# Designing a minibinder for a PPOX class enzyme

The target is a PPOX class probable F420-dependent enzyme from the Terrabacteria group.

Target sequence: MTEKATIPDEYKELLDAPVAILATNGPSGRPQVSAISFLYDAEDGLIKISLNDTRQKMKNLRRDPKCTLLIVDPQTPFRTLEIRADAEIQPDPDFSWCARIGQGKYNADFRVHDKPGETRSLVILHPKRVVGTDLRR

Starting binder sequence: SERELIKALISVGSKLREKSKSPEVKKALSDMMDELRELLKSGESNIQFVVQSVNATDIIAKEQGEEENLKELYVVLGQ

Predicted starting complex, target first:
């Protein structure tokens, strides 16, 4: 184990995966998991997520920022990258981060189904521990 | 809920299959929908399986130059 929470080079290709699984702490402390879209921002090496402020996972993160992101290799279920992190939440009032993530990585408008008046925030994952696993080896 | 996510992915997958011009992408979308329908029938929860089904489709769509066609799937997933 290293003192730094850095992504091993051989697992960096998994950062291009279209979806990951985010685990957050529900109101009772019981973990809740969901699929999410994400961006690895090469400028600062941090994972960034655009979330509608009304989502349960956003409420969970505001209460308890501890979370885990799991990226499964699209080509094999036996290879994964787990990022244990603390979430930082920043308002995104002009939706610039929503657009940067949605259009930039996905060529998609994440807001097509948002209701009028709903807001979004940028969630930045600060890694505490990173674990790559490959059960084929 | 995971059941609602799966139903939305099946619905969007069907729409995207009709729009696709690639037999490979059409097959991938059909396989995804079949896998997701089986998960619904089982009553089991398996978010990793859902993600893997979409990931497999995304790989084929990128290879066939149809990644734009998958944007609606990402809207469902990213919300």
């Amino acid at each position: 184990m290293t003192e730094k929470a850095t992504i091993p080079d051989e697992y960096k290709e998994l950062l291009d995966a279209p979806v990951a699984i985010l685990a957050t702490n529900g109101p009772s402390g019981r973990p809740q998991v969901s699929a999410i879209s994400f961006l690895y921002d090469a400028e600062d090496g941090l994972i960034k997520i655009s979330l509608n402020d009304t989502r349960q996972k956003m409420k969970n993160l505001r209460r308890d920022p501890k979370c885990t992101l799991l990226i499964v290799d699209p080509q094999t279920p036996f290879r994964t990258l787990e990022i244990r992190a603390d979430a930082e939440i920043q308002p995104d009032p002009d939706f610039s981060w929503c657009a940067r993530i949605g259009q930039g990585k996905y060529n998609a408008d994440f807001r097509v189904h948002d209701k009028p008046g709903e807001t979004r925030s940028l969630v930045i994952l600060h890694p505490k521990r990173v674990v790559g696993t490959d059960l084929r080896r | 809920s995971e059941r609602e996510l799966i139903k939305a992915l099946i619905s969007v997958g069907s729409k995207l299959r009709e729009k696709s011009k690639s037999p490979e992408v059409k097959k991938a979308l059909s396989d995804m929908m079949d896998e997701l329908r089986e998960l619904l029938k089982s009553g089991e929860s398996n978010i990793q399986f859902v993600v893997q089904s979409v990931n497999a489709t995304d790989i084929i769509a990128k290879e066939q130059g149809e990644e734009e066609n998958l944007k609606e799937l990402y809207v469902v997933l990213g919300q």

Every structure described here, and every gain, loss or unchanged result, is a computational estimate rather than a measurement.

## The target-facing side of helix 4

Does the Y74M variant enhance binding of the binder to the target?

Prediction: No, binding is essentially unaltered. Y74, in the binder's fourth helix, rests against target P18 and Y106. Methionine keeps only P18, while binder V51 gains contact with target A35 and binder N55 hydrogen-bonds to the backbone of target V19. These additions may offset the lost aromatic contact. The starting design remains the parent sequence, which is replaced only when a variant improves on it.

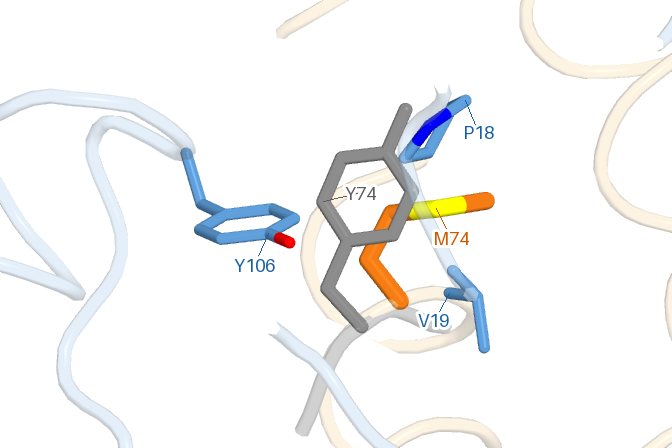
Y74M beside target P18, V19 and Y106, with the old side chain in gray, the new one in orange and target residues in blue. In every panel, a dashed line is a polar contact in that particular model; the discussion ignores those that don't recur across predictions.

Is binding impaired by E68L?

Prediction: Yes, impaired. Binder E68, also in helix 4, hydrogen-bonds to target N107. A leucine side chain cannot make that bond, which may explain the loss, though the variant cannot be placed reliably on the target.

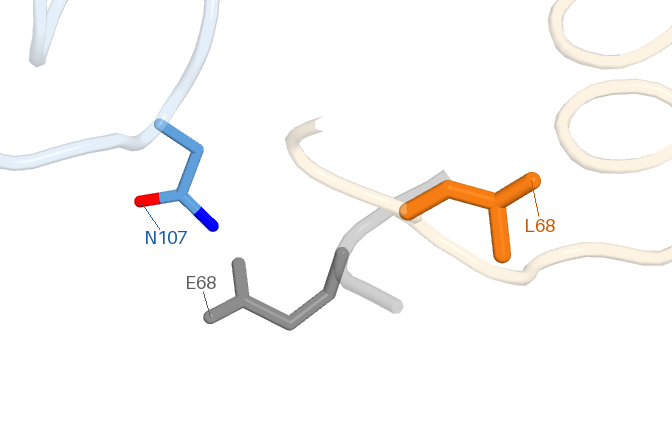
E68L near target N107, with the variant laid onto the parent's pose.

What is the net effect on binding when the parent sequence is altered to give the V75G variant?

Prediction: A net loss. Binder V75 only grazes target D109, V112 and H113, yet with glycine there the binding arrangement becomes uncertain. Glycine's flexibility may destabilize helix 4.

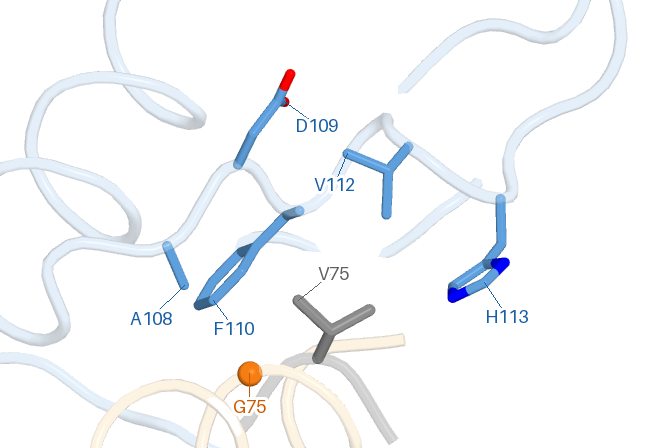
V75G with target A108, D109, F110, V112 and H113.

## Helix 3 and the C-terminus

Does the V51Y variant enhance binding?

Prediction: No, it reduces binding. V51, in binder helix 3, makes a hydrophobic contact with target V19. No dependable complex emerges with tyrosine, whose large ring may not fit there.

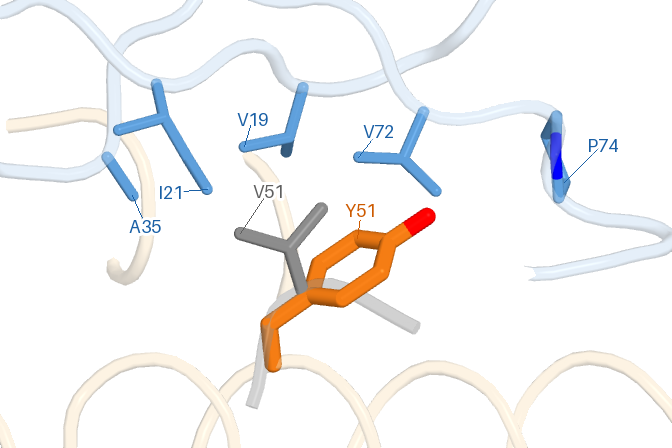
V51Y among target V19, I21, A35, V72 and P74.

Is binding impaired by V51L together with K62N?

Prediction: Yes, impaired. Of these two helix 3 residues, V51 touches target V19, while K62 has no lasting partner on the target. The variant's placement is uncertain, and this pair alone cannot tell us which mutation is responsible.

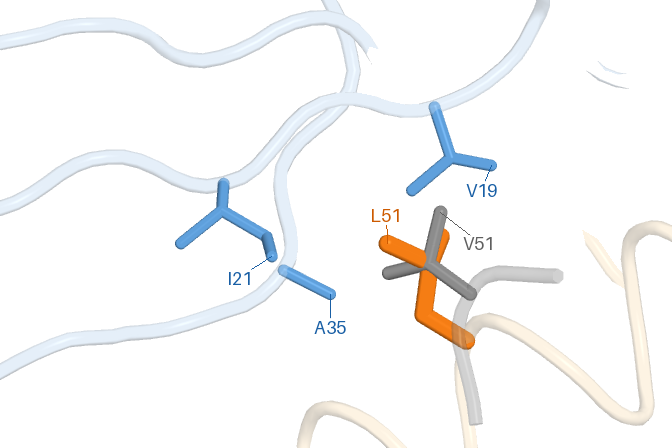
The V51L mutation of the pair, with target V19, I21 and A35.

What is the net effect of Q79E on binding?

Prediction: No net effect. The binder's last residue, just beyond helix 4, hydrogen-bonds through its backbone to target R55. Glutamate keeps that bond and adds a salt bridge to the same arginine, and binder I47 picks up target V33. The new charge pair may barely repay the cost of shedding water. Q79 stays.

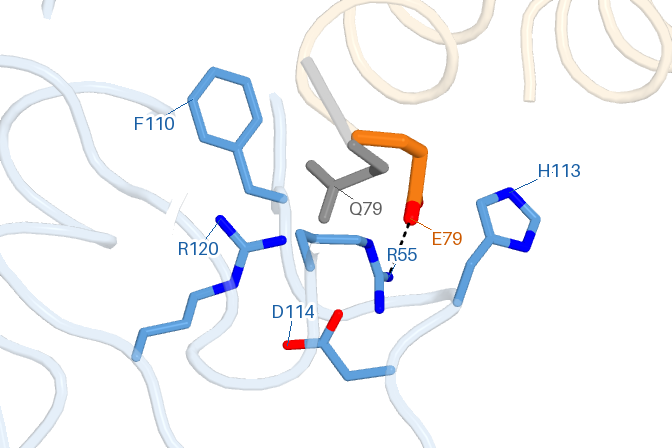
Q79E with target R55, F110, H113, D114 and R120.

Does V51L on its own enhance binding?

Prediction: No, it reduces binding. Where valine sits against target V19, leucine leaves the binder without a well-defined position, so K62N is not needed to explain the earlier loss. Leucine and tyrosine are both larger than valine, which suggests that space here is limited.

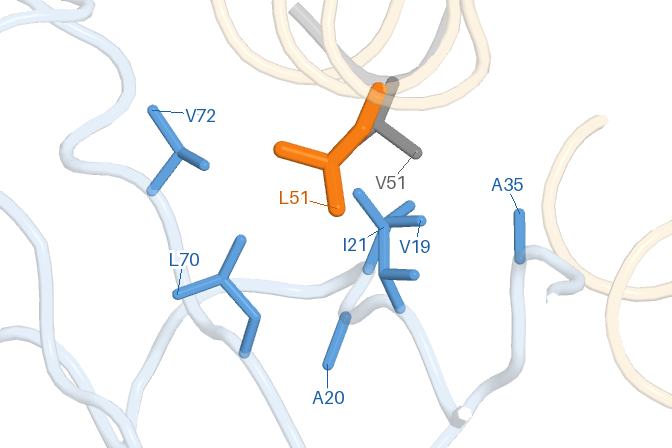
V51L with target V19, A20, I21, A35, L70 and V72.

## Helix 2 and the following loop

Is binding impaired by R37K?

Prediction: No, it's preserved. Neither arginine nor lysine at this helix 2 position steadily engages the target, and the positive charge is conserved. Binder I47 gains contact with target V33, to no evident benefit.

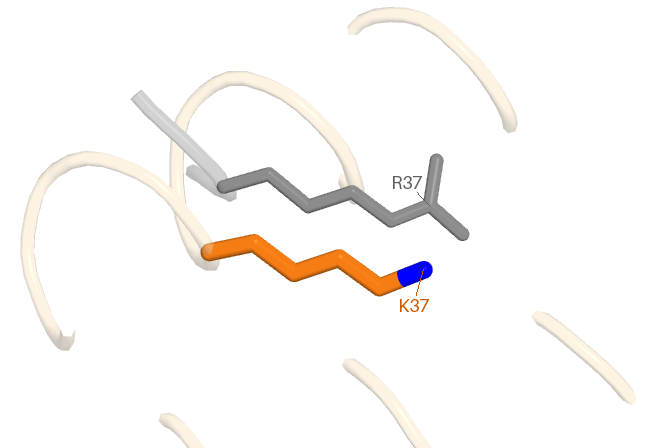
R37K, with no target residue near enough to draw.

What is the net effect of D31E on binding?

Prediction: No net effect. The mutation lengthens an acidic side chain in binder helix 2 by one carbon. Neither version holds a contact with the target, which probably explains the indifference.

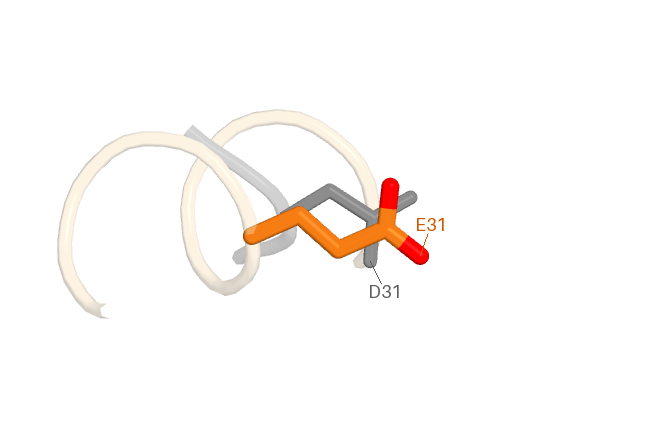
D31E, with no target residue within drawing range.

Does the N46D variant enhance binding?

Prediction: No, binding is about the same. Position 46 lies in the binder loop before helix 3. Asparagine has no stable target partner there, and aspartate's negative charge finds none either. The parent sequence is still the starting design.

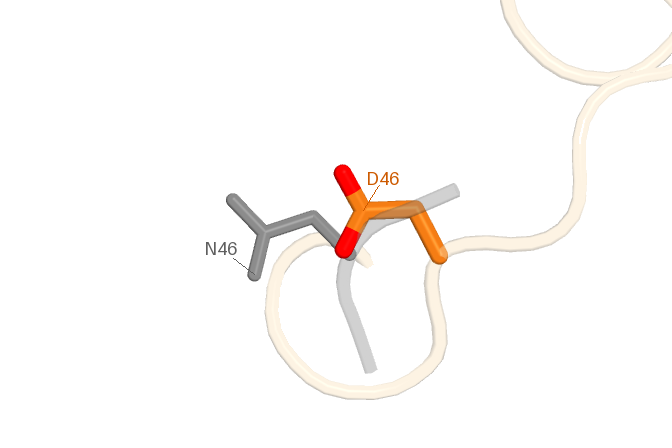
N46D, with no target residue close enough to show.

## Along helices 3 and 4

Is binding impaired by L77M?

Prediction: No, it's preserved. L77, late in binder helix 4, leans on target V19. Methionine keeps that contact and reaches target A35, while binder K71 meets target Y106 and N107. Either hydrophobic side chain seems to suit this patch, and leucine stays.

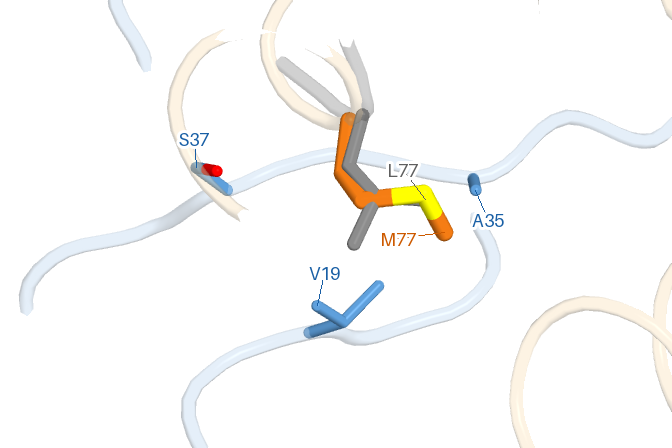
L77M with target V19, A35 and S37.

What is the net effect on binding when the parent sequence takes on T57I?

Prediction: A large net gain. Neither threonine nor isoleucine at this helix 3 position makes a steady target contact. The changes appear elsewhere: binder V54 meets target V19, binder K71 meets target N107, and binder L77 forms a backbone-to-backbone hydrogen bond with target S37. Isoleucine is more hydrophobic and better suited to a helix than threonine, so it may stabilize the fold that presents these residues. T57I enters the parent sequence.

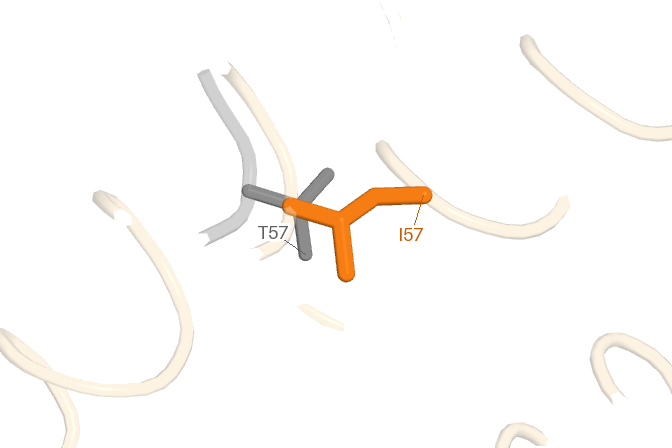
T57I, with no target residue near enough to draw.

## The C-terminal region and its target partners

Does the variant combining V75I and G78A enhance binding?

Prediction: No, it reduces binding. In binder helix 4, isoleucine turns valine's glancing contacts into closer packing with target A108 and V112. Alanine keeps glycine's backbone hydrogen bond to target R120 and adds contact with target F110. Binder Q52 and N55 also reach target V72 and P18, respectively. However, binder K71 loses target N107, and binder L77 loses its bond to target S37. The added bulk may shift the helix, though the two mutations are not separated here.

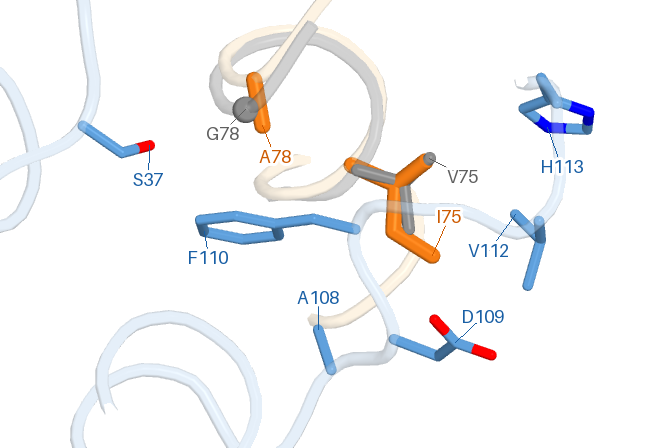
V75I and G78A with target S37, A108, D109, F110, V112 and H113.

Is binding impaired by Q79S?

Prediction: Yes, impaired. Glutamine and serine at the binder's terminus both make the backbone hydrogen bond to target R55, so the contacts do not explain this result.

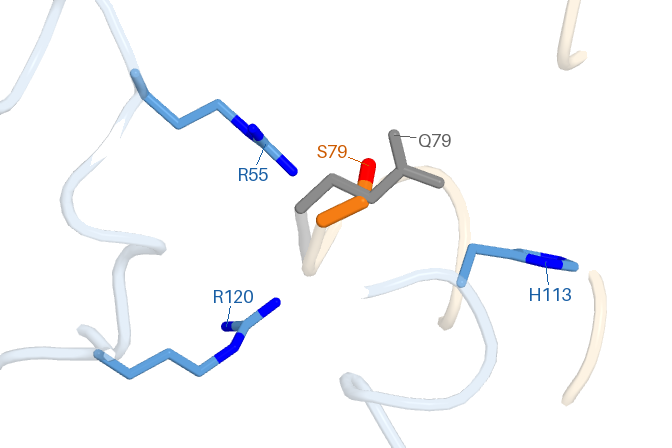
Q79S with target R55, H113 and R120.

What is the net effect on binding of pairing K71Q with Q79S?

Prediction: A net gain. K71, in binder helix 4, lies against target N107 and A108. Glutamine keeps the N107 contact and hydrogen-bonds to that residue's backbone. The backbone of binder S79 now bonds to target R120 as well as R55, although binder L77 loses its bond to target S37. Because Q79S alone is unfavorable in the same parent, K71Q appears to make the difference, perhaps by anchoring the helix through its amide. Both mutations are carried forward.

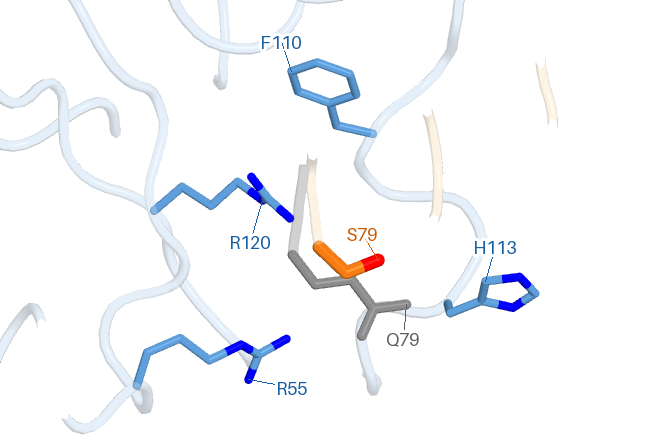
The Q79S mutation of the pair, with target R55, F110, H113 and R120.

Does the variant with I59S and S79M enhance binding?

Prediction: No, it reduces binding. I59, in binder helix 3, sits against target P74 and Q75, whereas serine merely brushes Q75. Binder M79 keeps the backbone bond to target R55 and touches target H113, but loses the bond to target R120. Binder V75 gains contact with target V112. The missing hydrophobic packing, the missing bond or both could be responsible.

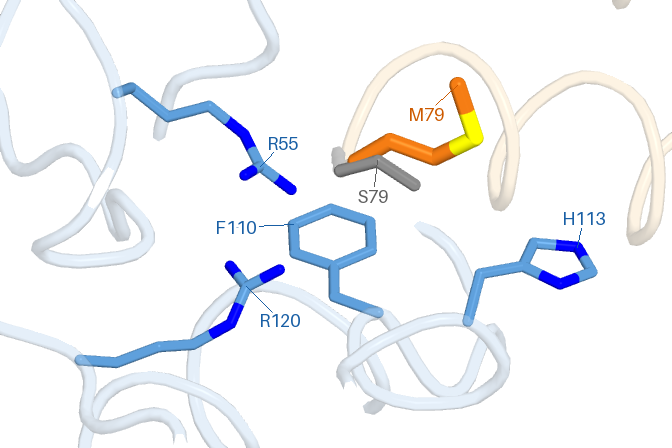
The S79M mutation of the pair, with target R55, F110, H113 and R120.

Is binding impaired by D58V together with Q71K?

Prediction: Yes, impaired. Position 58 in binder helix 3 touches target P18 as either aspartate or valine. The restored lysine at 71 contacts target N107 and A108 but lacks glutamine's hydrogen bond, and binder S79 loses its bond to target R120. New contacts from binder V51 to target A20 and A35, and from binder Q52 to target V72, apparently do not compensate. This fits a useful role for Q71, although D58V may share the blame.

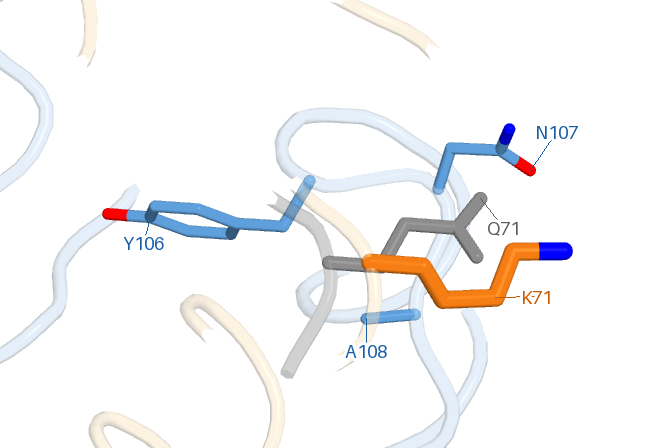
The Q71K mutation of the pair, with target Y106, N107 and A108.

What is the net effect of G78A alone on binding?

Prediction: A net loss. Alanine keeps the backbone bond to target R120 and again touches target F110. Binder V51 gains target A35, and binder Q52 contacts target V72 and bonds to the backbone of target D73. Yet binder I47 loses target I21, and binder S79 loses its bond to target R120. Even one methyl group may be enough to seat the binder less favorably, so glycine stays.

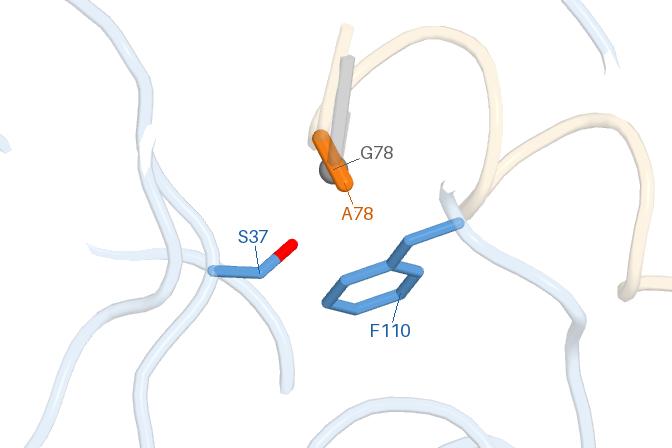
G78A with target S37 and F110.

## Helix 2, outside the contact surface

Does the V25T variant enhance binding?

Prediction: Yes, it enhances binding. This helix 2 mutation trades a methyl group for a hydroxyl, and neither residue steadily touches the target. Elsewhere, binder V54 and Y74 gain contact with target P18 and binder V75 with target V112, while binder Q71 stops packing against target N107. A small adjustment of the binder's helices is possible, but the contacts reveal no direct cause. V25T is kept.

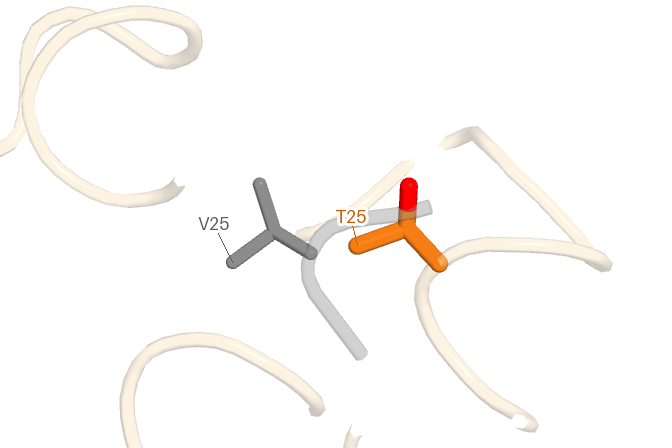
V25T, with the parent laid onto the variant's pose and no target residue close enough to draw.

## The interface as a whole

The best design carries V25T, T57I, K71Q and Q79S. It is predicted to bind far better than the starting design, and its interface is modelled with confidence.

Final binder sequence: SERELIKALISVGSKLREKSKSPETKKALSDMMDELRELLKSGESNIQFVVQSVNAIDIIAKEQGEEENLQELYVVLGS

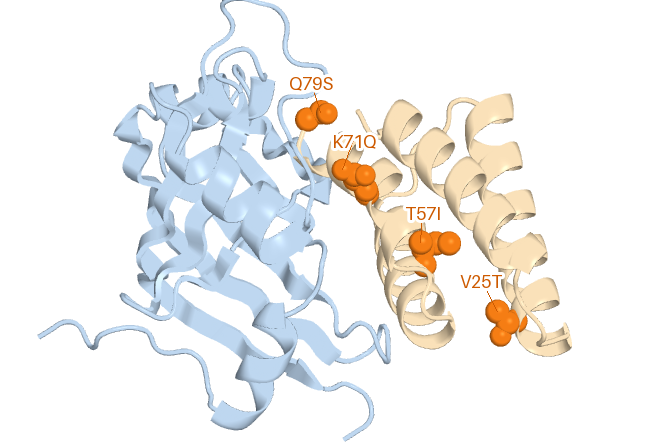
The final complex, with the target in pale blue, the binder in pale orange and the side chains changed by V25T, T57I, K71Q and Q79S as orange spheres.

What does this target want from a binder? The predictions favor a largely hydrophobic face on helix 3. Binder I47 covers target I21, S34 and A35, binder V51 meets target V19 and I21, and binder V54 meets target P18 and V19. Binder D58 also touches target P18, while binder N55 and I59 lie against target P74.

On helix 4, they favor nonpolar side chains: Y74 against target P18 and Y106, V75 against target V112, and L77 against target V19, A35, I36 and S37. Methionine is tolerated at 74 or 77 in the starting design. Binder G78 and S79 offer backbone hydrogen bonds, both to target R120 and the latter also to target R55. That serine is favored only alongside binder Q71, which ends up beside target A108. Away from direct contact, the predictions favor threonine at binder position 25 and, strongly, isoleucine at 57.

They disfavor larger side chains at binder position 51, glycine at 75 and alanine at 78. They also disfavor leucine at 68, although E68 is not among the final contacts. Extra contacts alone do not ensure better predicted binding: this target appears to prefer a compact, closely fitting surface on well-supported helices.